The target is a heavy-metal-associated domain-containing protein from Verrucomicrobiota, possibly a single domain of it.

Target sequence: MMIEIEVYAPGLRAESRLLELRGQMDLIPQVRYKVDTHHELVYFELDEPTEVSMKDVMEVFTNIGLQPRLVGQVPEELV

Starting nanobody, numbered sequentially along the chain like the target: EVQLVESGGGVVQPGGSLRLSCVASRISIRLNAIAWYRQTPGNQRDWLATINYAGQTRYADSVKGRFTVSRDNAKNTVYLQMNSLRPEDTALYYCRDLYTDYWGQGTLVTVSS

Predicted complex (target, then binder):
């Protein structure tokens, strides 16, 4: 079963931020992601069970200086 | 062809240490993230640790504090230092280049008295 998360991260489209995002995502390789650079969205897919928390997901962005906003509600599997 | 070759596995007593190497050939790994995994028979490969292009690292909770990943870009090599080994660390250990998605063939670590 997959857990899907969508995050809006204003400022992400800058090339340096995309490289930094890759560096952060490489540290959680069990999580797949897709980037919509035009809309500055990142879609995450997590398999169940997962050691990756919602905090880990949001830290991807805060570690590179962005202020992420979750699109929708926190998935019940991560509450 | 791109190759990753793990080495340094062997038999060690509980509480012992080993250092594994992952040497890449025909590709520079300087800009790549390298991850270590292990596998026991009948189970999926478990992620253990990753080092990214900037030298930042992340560890699975099961090995945090005991294992250390490092890189030597001049030697095109990533290391896994394993300390305080336990019988449950017995497994086949793999490195994986996250950019190319190539895996090594694995090196066996056996922890037993």
């Amino acid at each position: 079963m997959m857990i899907e998360i969508e995050v809006y991260a204003p400022g992400l489209r800058a090339e340096s931020r995309l490289l930094e995002l890759r560096g952060q995502m490489d540290l959680i390789p069990q999580v797949r992601y897709k980037v919509d650079t035009h809309h500055e969205l990142v879609y995450f897919e997590l398999d169940e069970p997962t050691e990756v928390s919602m905090k880990d997901v949001m830290e991807v962005f805060t570690n590179i200086g962005l202020q992420p906003r979750l699109v929708g509600q926190v998935p019940e599997e991560l509450v | 062809e791109v190759q990753l070759v793990e080495s340094g596995g062997g038999v060690v007593q509980p509480g012992g240490s080993l250092r594994l190497s992952c040497v890449a050939s025909r590709i520079s790994i300087r800009l790549n993230a390298i991850a270590w995994y292990r596998q026991t028979p009948g189970n999926q490969r478990d992620w253990l640790a990753t080092i990214n292009y900037a030298g930042q690292t992340r560890y699975a909770d099961s090995v945090k504090g005991r294992f250390t990943v490092s890189r030597d870009n001049a030697k095109n090599t990533v290391y896994l230092q394993m300390n305080s080994l336990r019988p449950e660390d017995t497994a086949l250990y793999y490195c994986r280049d996250l950019y190319t998605d190539y895996w090594g063939q694995g090196t066996l670590v056996t922890v037993s008295s």

All structures and binding effects described here are computed predictions, not experimental findings.

## Mutant 1: L98R

With L98R in CDR3, the predicted effect is about neutral. The binder's L98 packs against target P29, whereas arginine packs against target D26 and hydrogen-bonds to the backbone of D26, I28 and V31. Other contacts appear too, including hydrogen bonds from binder Y99 to target D26 and Y33. However, binder R58 loses its salt bridge to target D56 and its contact with I28, so gains and losses may cancel. The starting design remains the current lead.

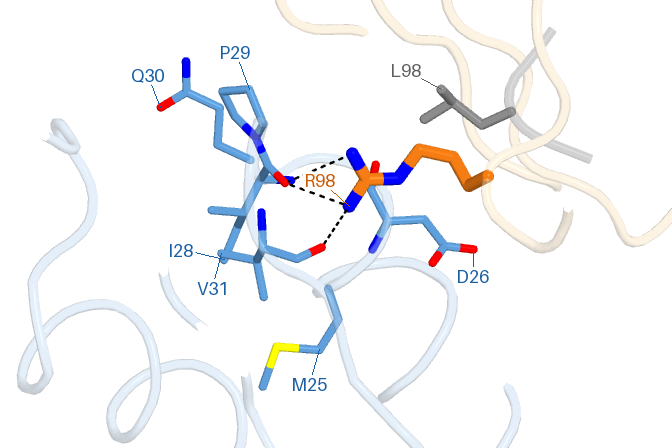
L98R is shown near target D26, I28, P29 and V31, with the old side chain gray, the new one orange and target residues blue. Throughout, dashed lines are the polar contacts of just the one model drawn; some don't hold up in repeat predictions, and the text doesn't count them.

## Mutant 2: L31W and T50K

This mutant ranks worse and is dropped. In the current lead, the backbone of CDR1 residue L31 hydrogen-bonds to target R22, and T50 in CDR2 rests against target L27. The mutant has no reliable pose, so its contacts are unknown. A long, charged lysine may fit poorly beside that leucine, but the bulky tryptophan could also be responsible.

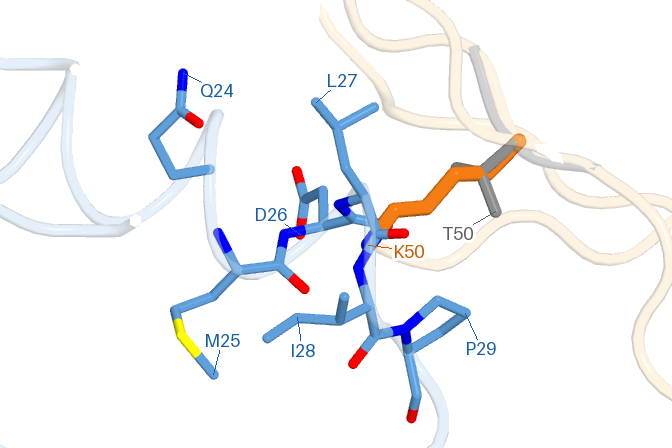
T50K is overlaid on the earlier pose near target D26, L27 and P29.

## Mutant 3: A33K, N52H and L98Y

Together, these substitutions are predicted to destabilize the complex, and none is kept. The binder's A33 lies against target D26, N52 hydrogen-bonds to the backbone of target G23 and touches L27, and L98 meets target P29. Every replacement is larger, which suggests crowding, although no dependable pose confirms it. Placing a lysine near an aspartate does not guarantee a useful salt bridge.

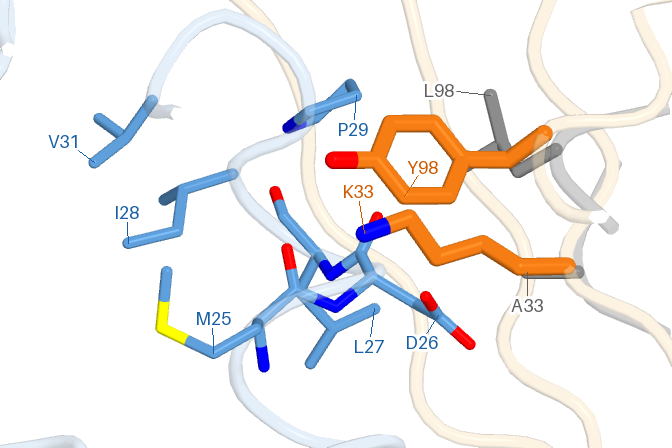
L98Y and A33K are overlaid on the earlier pose near target D26 and P29.

## Mutant 4: R58W

The modelled interaction gets weaker with R58W alone. This CDR2 arginine does two jobs: it packs against target L27 and I28, and its positive tip forms a salt bridge with target D56. Tryptophan offers nonpolar surface but has neither the charge nor the flexibility, a plausible reason for the decline. The mutant cannot be placed with confidence, and R58 stays.

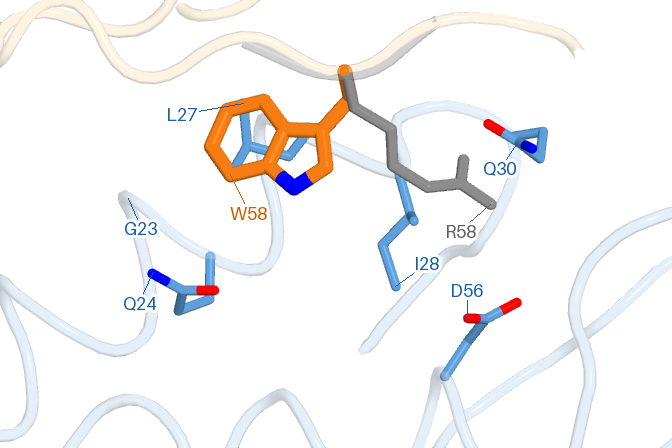
R58W is overlaid on the earlier pose near target L27, I28 and D56.

## Mutant 5: T50E, R58A and L98Y

The predicted effect of this trio is negative, leaving the current lead unchanged. Alanine at binder position 58 cannot pair with target D56 and offers little to L27 and I28. Glutamate at 50 brings charge to a contact with target L27, and tyrosine enlarges the side chain facing target P29. With the pose uncertain, any of these could account for the result.

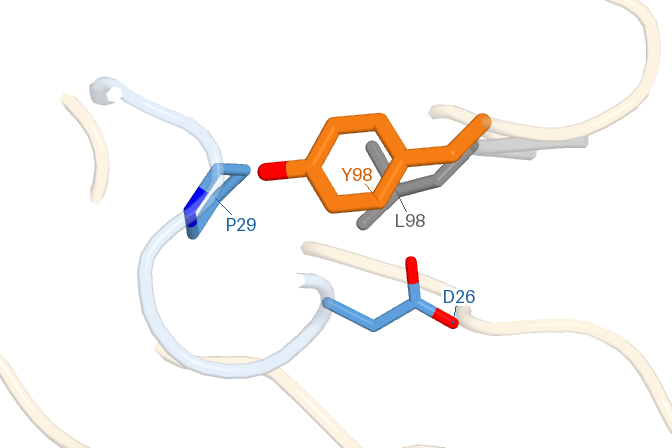
L98Y is overlaid on the earlier pose beside target D26 and P29.

## Mutant 6: L31I and R58Y

The pair ranks worse and is set aside. Binder L31 reaches target R22 through its backbone, which isoleucine could in principle still do. Tyrosine at 58, like tryptophan, cannot replace the salt bridge to target D56. That makes R58Y the likelier cause, though the substitutions are not separated and no clear pose emerges.

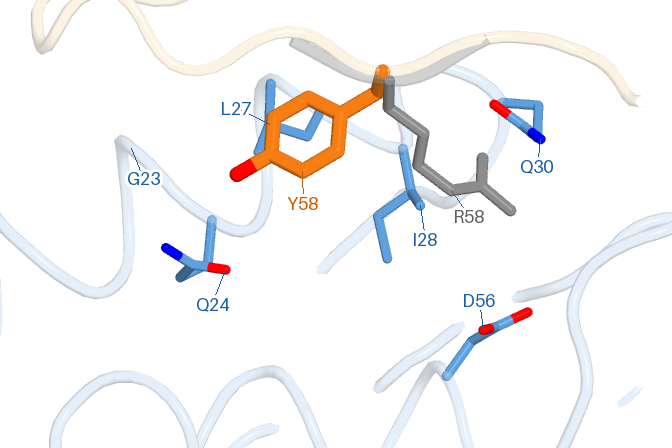
R58Y is overlaid on the earlier pose near target L27, I28 and D56.

## Mutant 7: Y99L

Y99L is predicted to stabilize the complex, and this mutant becomes the current lead. Both tyrosine and leucine at this CDR3 position only graze target R22, so the direct contact does not explain the gain. Elsewhere, binder N52 now packs against target G23, while framework D61 comes close to the similarly charged target E51. Leucine may let the binder settle a little differently.

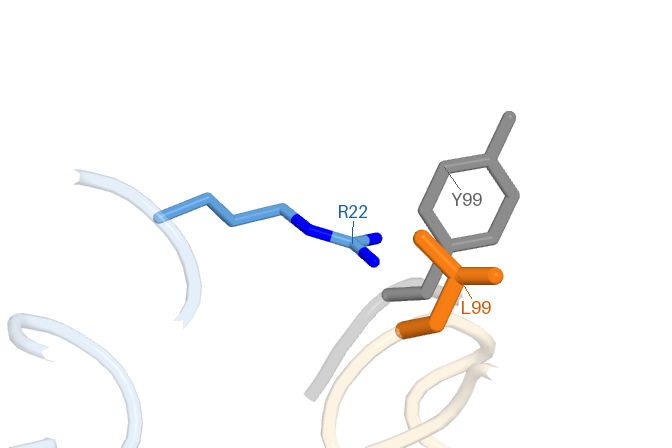
Y99L is shown beside target R22.

## Mutant 8: Y53S, T57L and R58Y

With these CDR2 substitutions, the modelled interaction gets much weaker, and they are discarded. The current lead's Y53 covers target L19 and G23, a surface that serine is probably too small to span. Binder T57 hardly reaches target L27, while R58Y again removes the charge facing target D56. Changing two well-engaged side chains at once may explain the large drop, but there is no trustworthy pose to check.

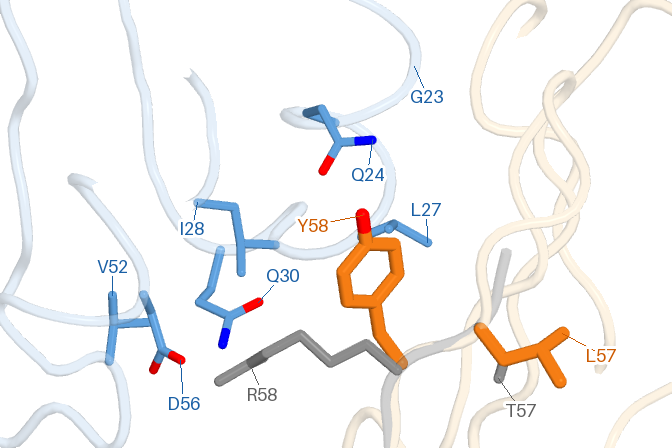
R58Y and T57L are overlaid on the earlier pose near target L27, I28 and D56.

## Mutant 9: Q56R, L98D and L99G

This combination ranks far worse, so the current lead stands. Binder Q56 hydrogen-bonds to target Q24, L98 now lies against target D26 and P29, and L99 brushes target R22. Aspartate at 98 could be repelled by D26, arginine at 56 may not reproduce the hydrogen bond, and glycine could loosen CDR3. The pose is too uncertain to distinguish these possibilities.

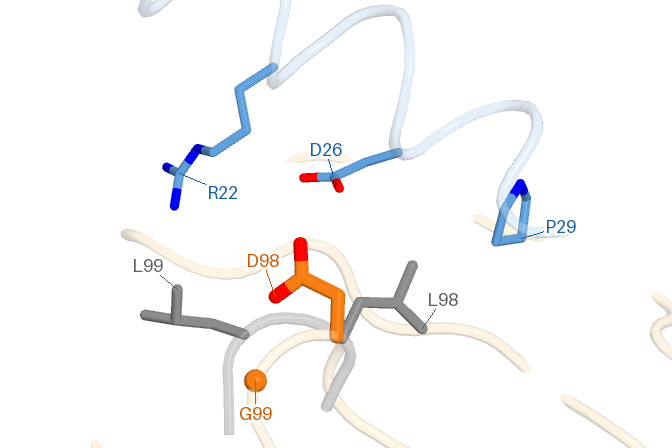
L98D and L99G are overlaid on the earlier pose near target R22, D26 and P29.

## Mutant 10: N32V and Y53F

Here the predicted effect is positive, and both substitutions enter the current lead. Binder position 32 has no persistent target contact before or after. F53 covers target L19 and G23 as tyrosine did, so the hydroxyl seems dispensable.

Binder T50 gains a hydrogen bond to the backbone of target D26, Q56 touches target L27, and D61 forms a backbone hydrogen bond with target E51. Meanwhile, L31 loses its bond to target R22, and N52 its packing on target G23. The benefit cannot be assigned to either substitution alone.

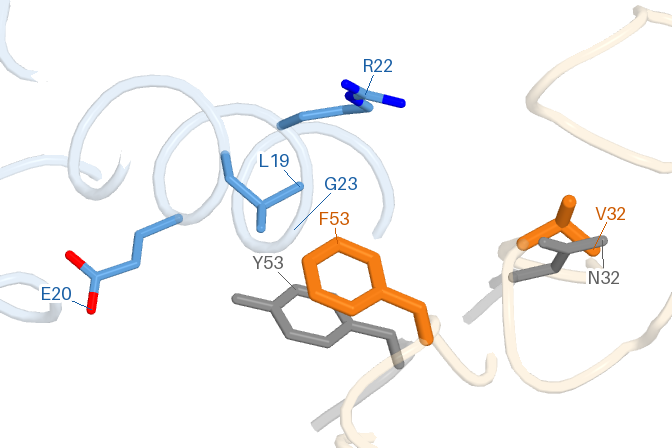
Y53F and N32V are shown with target L19, R22 and G23.

## Mutant 11: F53L and Q56N

These substitutions are predicted to destabilize the complex greatly, and neither is retained. Both look conservative, but leucine lacks the flat ring that binder F53 lays over target L19 and G23. Asparagine keeps the amide of Q56 on a shorter side chain, which may fall short of target Q24 and L27. No convincing pose is found, so the importance of shape and reach remains an inference.

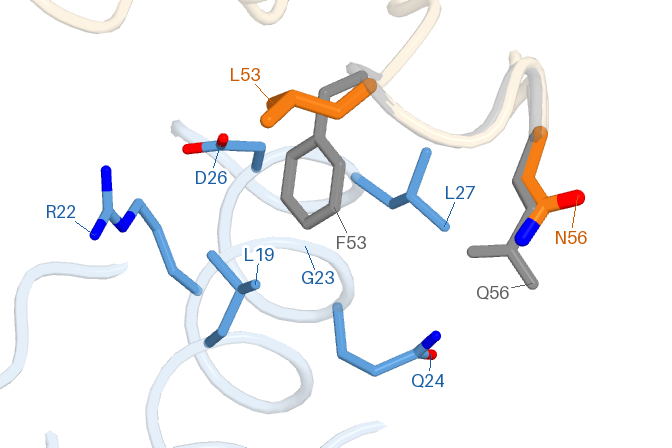
F53L and Q56N are overlaid on the earlier pose near target L19, G23, Q24 and L27.

## Mutant 12: S28P, R30S and A33G

The modelled interaction gets stronger with this CDR1 set, which is carried forward as the current lead. Binder positions 28 and 30 make no lasting target contact in either form, and glycine at 33 largely gives up alanine's packing against target D26.

The new contacts lie elsewhere: binder N52 packs on target G23 again, R58 hydrogen-bonds to the backbone of target L27, and L99 settles against target R22. Binder Q56 leaves target L27, and D61 loses its hydrogen bond and packing with target E51. A reshaped CDR1 may help the other loops sit well, though no single substitution can be credited.

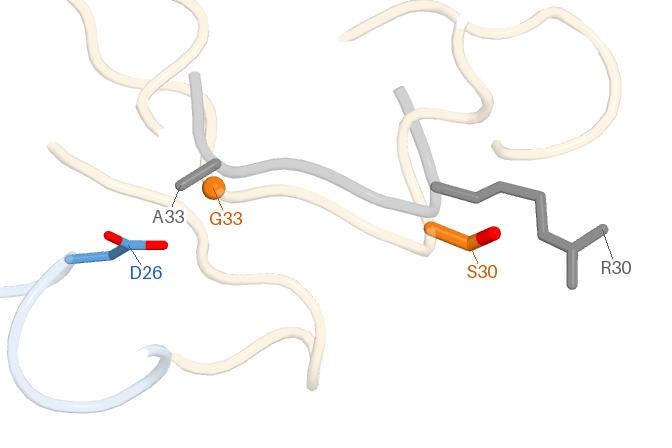
A33G and R30S are shown with target D26.

## Mutant 13: L31P and L99G

The mutant ranks far worse and is not adopted. Binder position 31 has no stable target contact as leucine or proline, while glycine at 99 loses most of the packing against target R22. Binder F53 also leaves target L19, and R58 loses its bond to the backbone of target L27. Renewed contacts from Q56 to target L27 and D61 to target E51 apparently do not compensate. Either proline's rigidity or the missing leucine at 99 could be behind the shift.

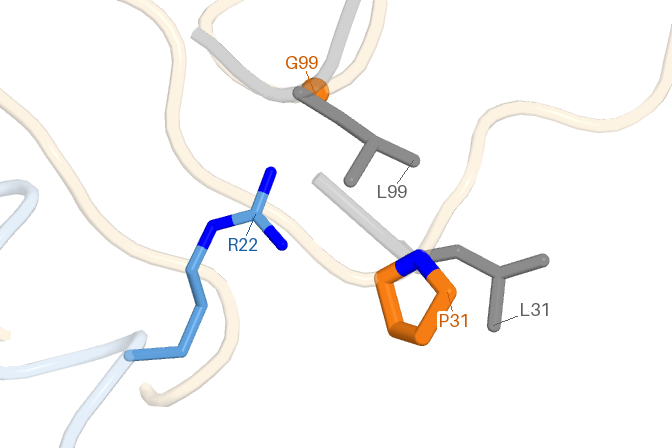
L99G and L31P are shown with target R22.

## Mutant 14: G33K, N52Y and L99E

The predicted effect is strongly negative, and the current lead is kept. Binder G33 sits just off target D26, while N52 fits against target G23 and L27 and hydrogen-bonds to the G23 backbone. Lysine and tyrosine may be too large for these places. Glutamate at 99 could in principle pair with target R22, but the mutant has no credible pose to show such a bond.

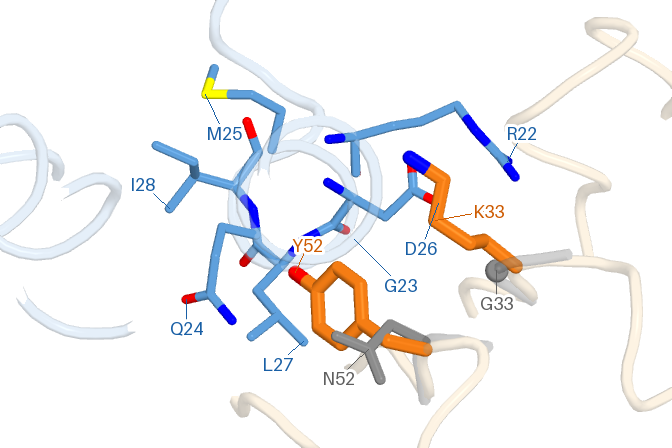
N52Y and G33K are overlaid on the earlier pose near target G23, D26 and L27.

## Mutant 15: R58K and L98F

With this pair the modelled interaction gets weaker, so neither substitution is kept. Binder K58 preserves the salt bridge to target D56 and the packing on L27 and I28, but not arginine's hydrogen bond to the L27 backbone. F98 touches target D26 and P29, as leucine did. Binder L99 loses its packing on target R22, while D61 regains contact with target E51. Charge alone may be insufficient at 58, or the larger ring at 98 may displace its neighbor.

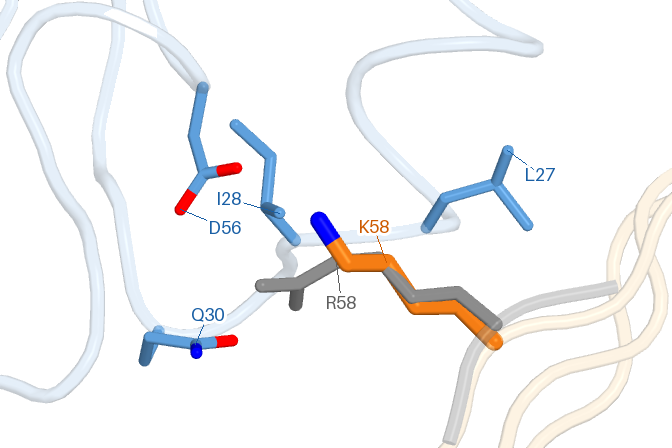
R58K is shown with target L27, I28 and D56.

## Mutant 16: T50M and L99E

T50M with L99E is predicted to destabilize the complex severely, and both are dropped. The binder's T50 packs against target D26 and L27 and hydrogen-bonds to the D26 backbone. Methionine is longer and has no hydroxyl, while glutamate at 99 replaces the nonpolar side chain lying against target R22. Either could matter, and the pose is unresolved.

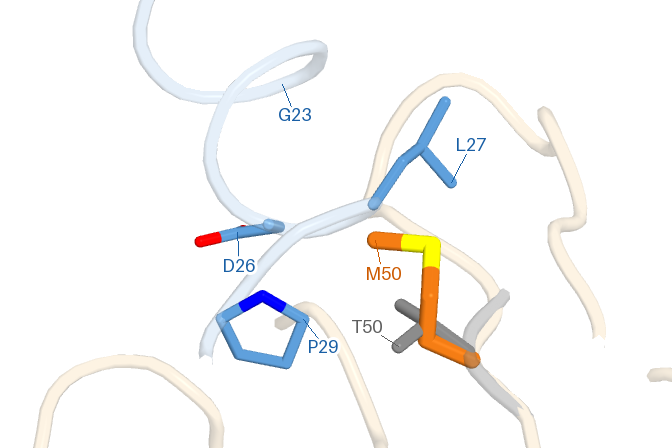
T50M is overlaid on the earlier pose near target D26 and L27.

## Mutant 17: R58L and L98I

This mutant ranks much worse, and the current lead carries on. Leucine at binder position 58 might still touch target L27 and I28, but its side chain can form neither the D56 salt bridge nor the hydrogen bond to L27. Isoleucine branches closer to the backbone than L98 and may fit target D26 and P29 differently. Lacking a firm pose, the lost arginine is only the leading suspect.

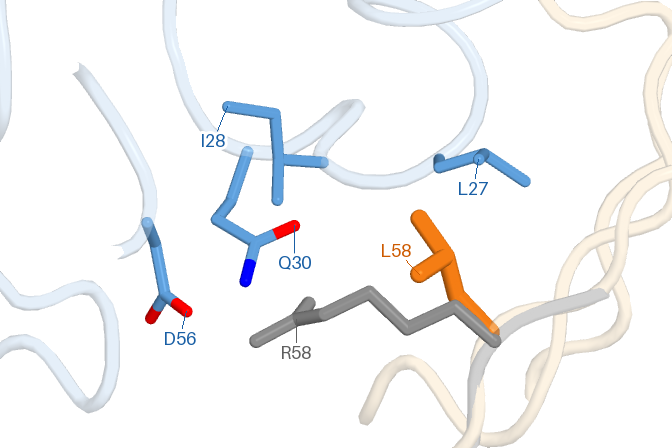
R58L is overlaid on the earlier pose near target L27, I28 and D56.

## Mutant 18: L31T, G33N and N52R

The modelled interaction gets far weaker, and these substitutions are rejected. Binder L31 has no regular target contact to lose. Asparagine at 33 adds bulk near target D26, and arginine at 52 replaces the compact amide bonded to the backbone of target G23. Crowding would fit the earlier mutants that enlarge both positions, although this one also cannot be placed reliably.

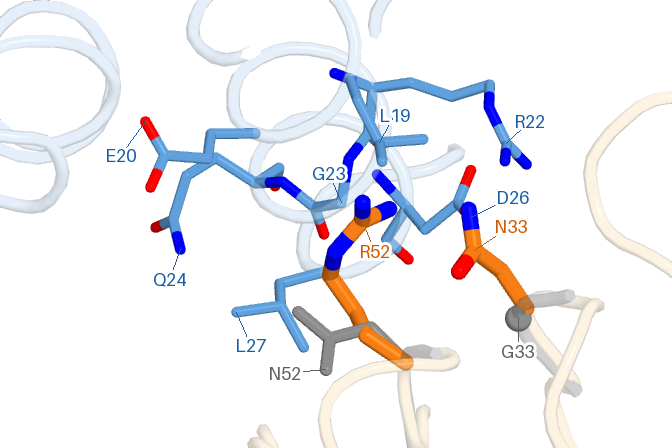
N52R and G33N are overlaid on the earlier pose near target G23, D26 and L27.

## The resulting design and the target's preferences

The best design overall is mutant 12, which carries S28P, R30S, N32V, A33G, Y53F and Y99L. It ranks far better than the starting nanobody, and its predicted interface is moderately confident.

Final sequence: EVQLVESGGGVVQPGGSLRLSCVASRIPISLVGIAWYRQTPGNQRDWLATINFAGQTRYADSVKGRFTVSRDNAKNTVYLQMNSLRPEDTALYYCRDLLTDYWGQGTLVTVSS

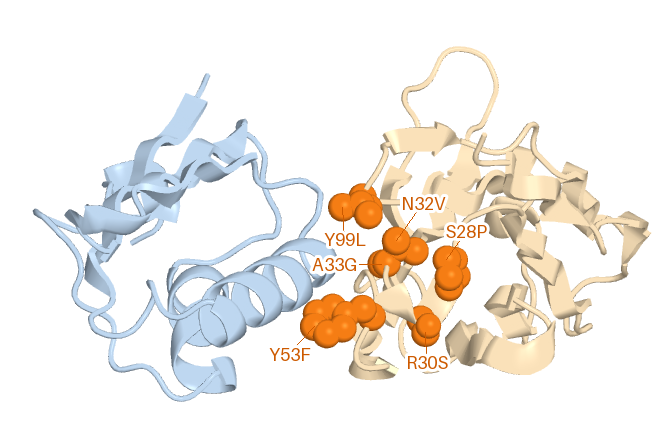
The final complex is shown with the target pale blue, the binder pale orange and side chains that differ from the start as orange spheres.

The predictions favor a binder that covers the target's helical stretch from L19 to L27 and the following loop at I28 and P29, mainly with CDR2. They favor arginine at binder position 58, combining packing, a backbone hydrogen bond and a salt bridge to target D56. Compact polar residues, T50 and N52, suit the backbone of target D26 and G23. An aromatic ring at 53 covers target L19 and G23, and glutamine at 56 reaches target Q24.

Around this core, framework W47 and CDR3 L98 pack against target P29, with L98 also touching D26 and arginine tolerated in its place. Leucine is favored over tyrosine at 99, beside target R22, and a small residue suits position 33. Binder D61 remains near target E51, a like-charge pairing that no substitution tests.

The predictions argue against replacing R58, enlarging positions 33, 50 or 52, shrinking the side chains at 53 or 56, and placing acidic residues at 98 or 99 or glycine at 99. Apart from R58W, these warnings come from combined substitutions, so they are less certain for any single position.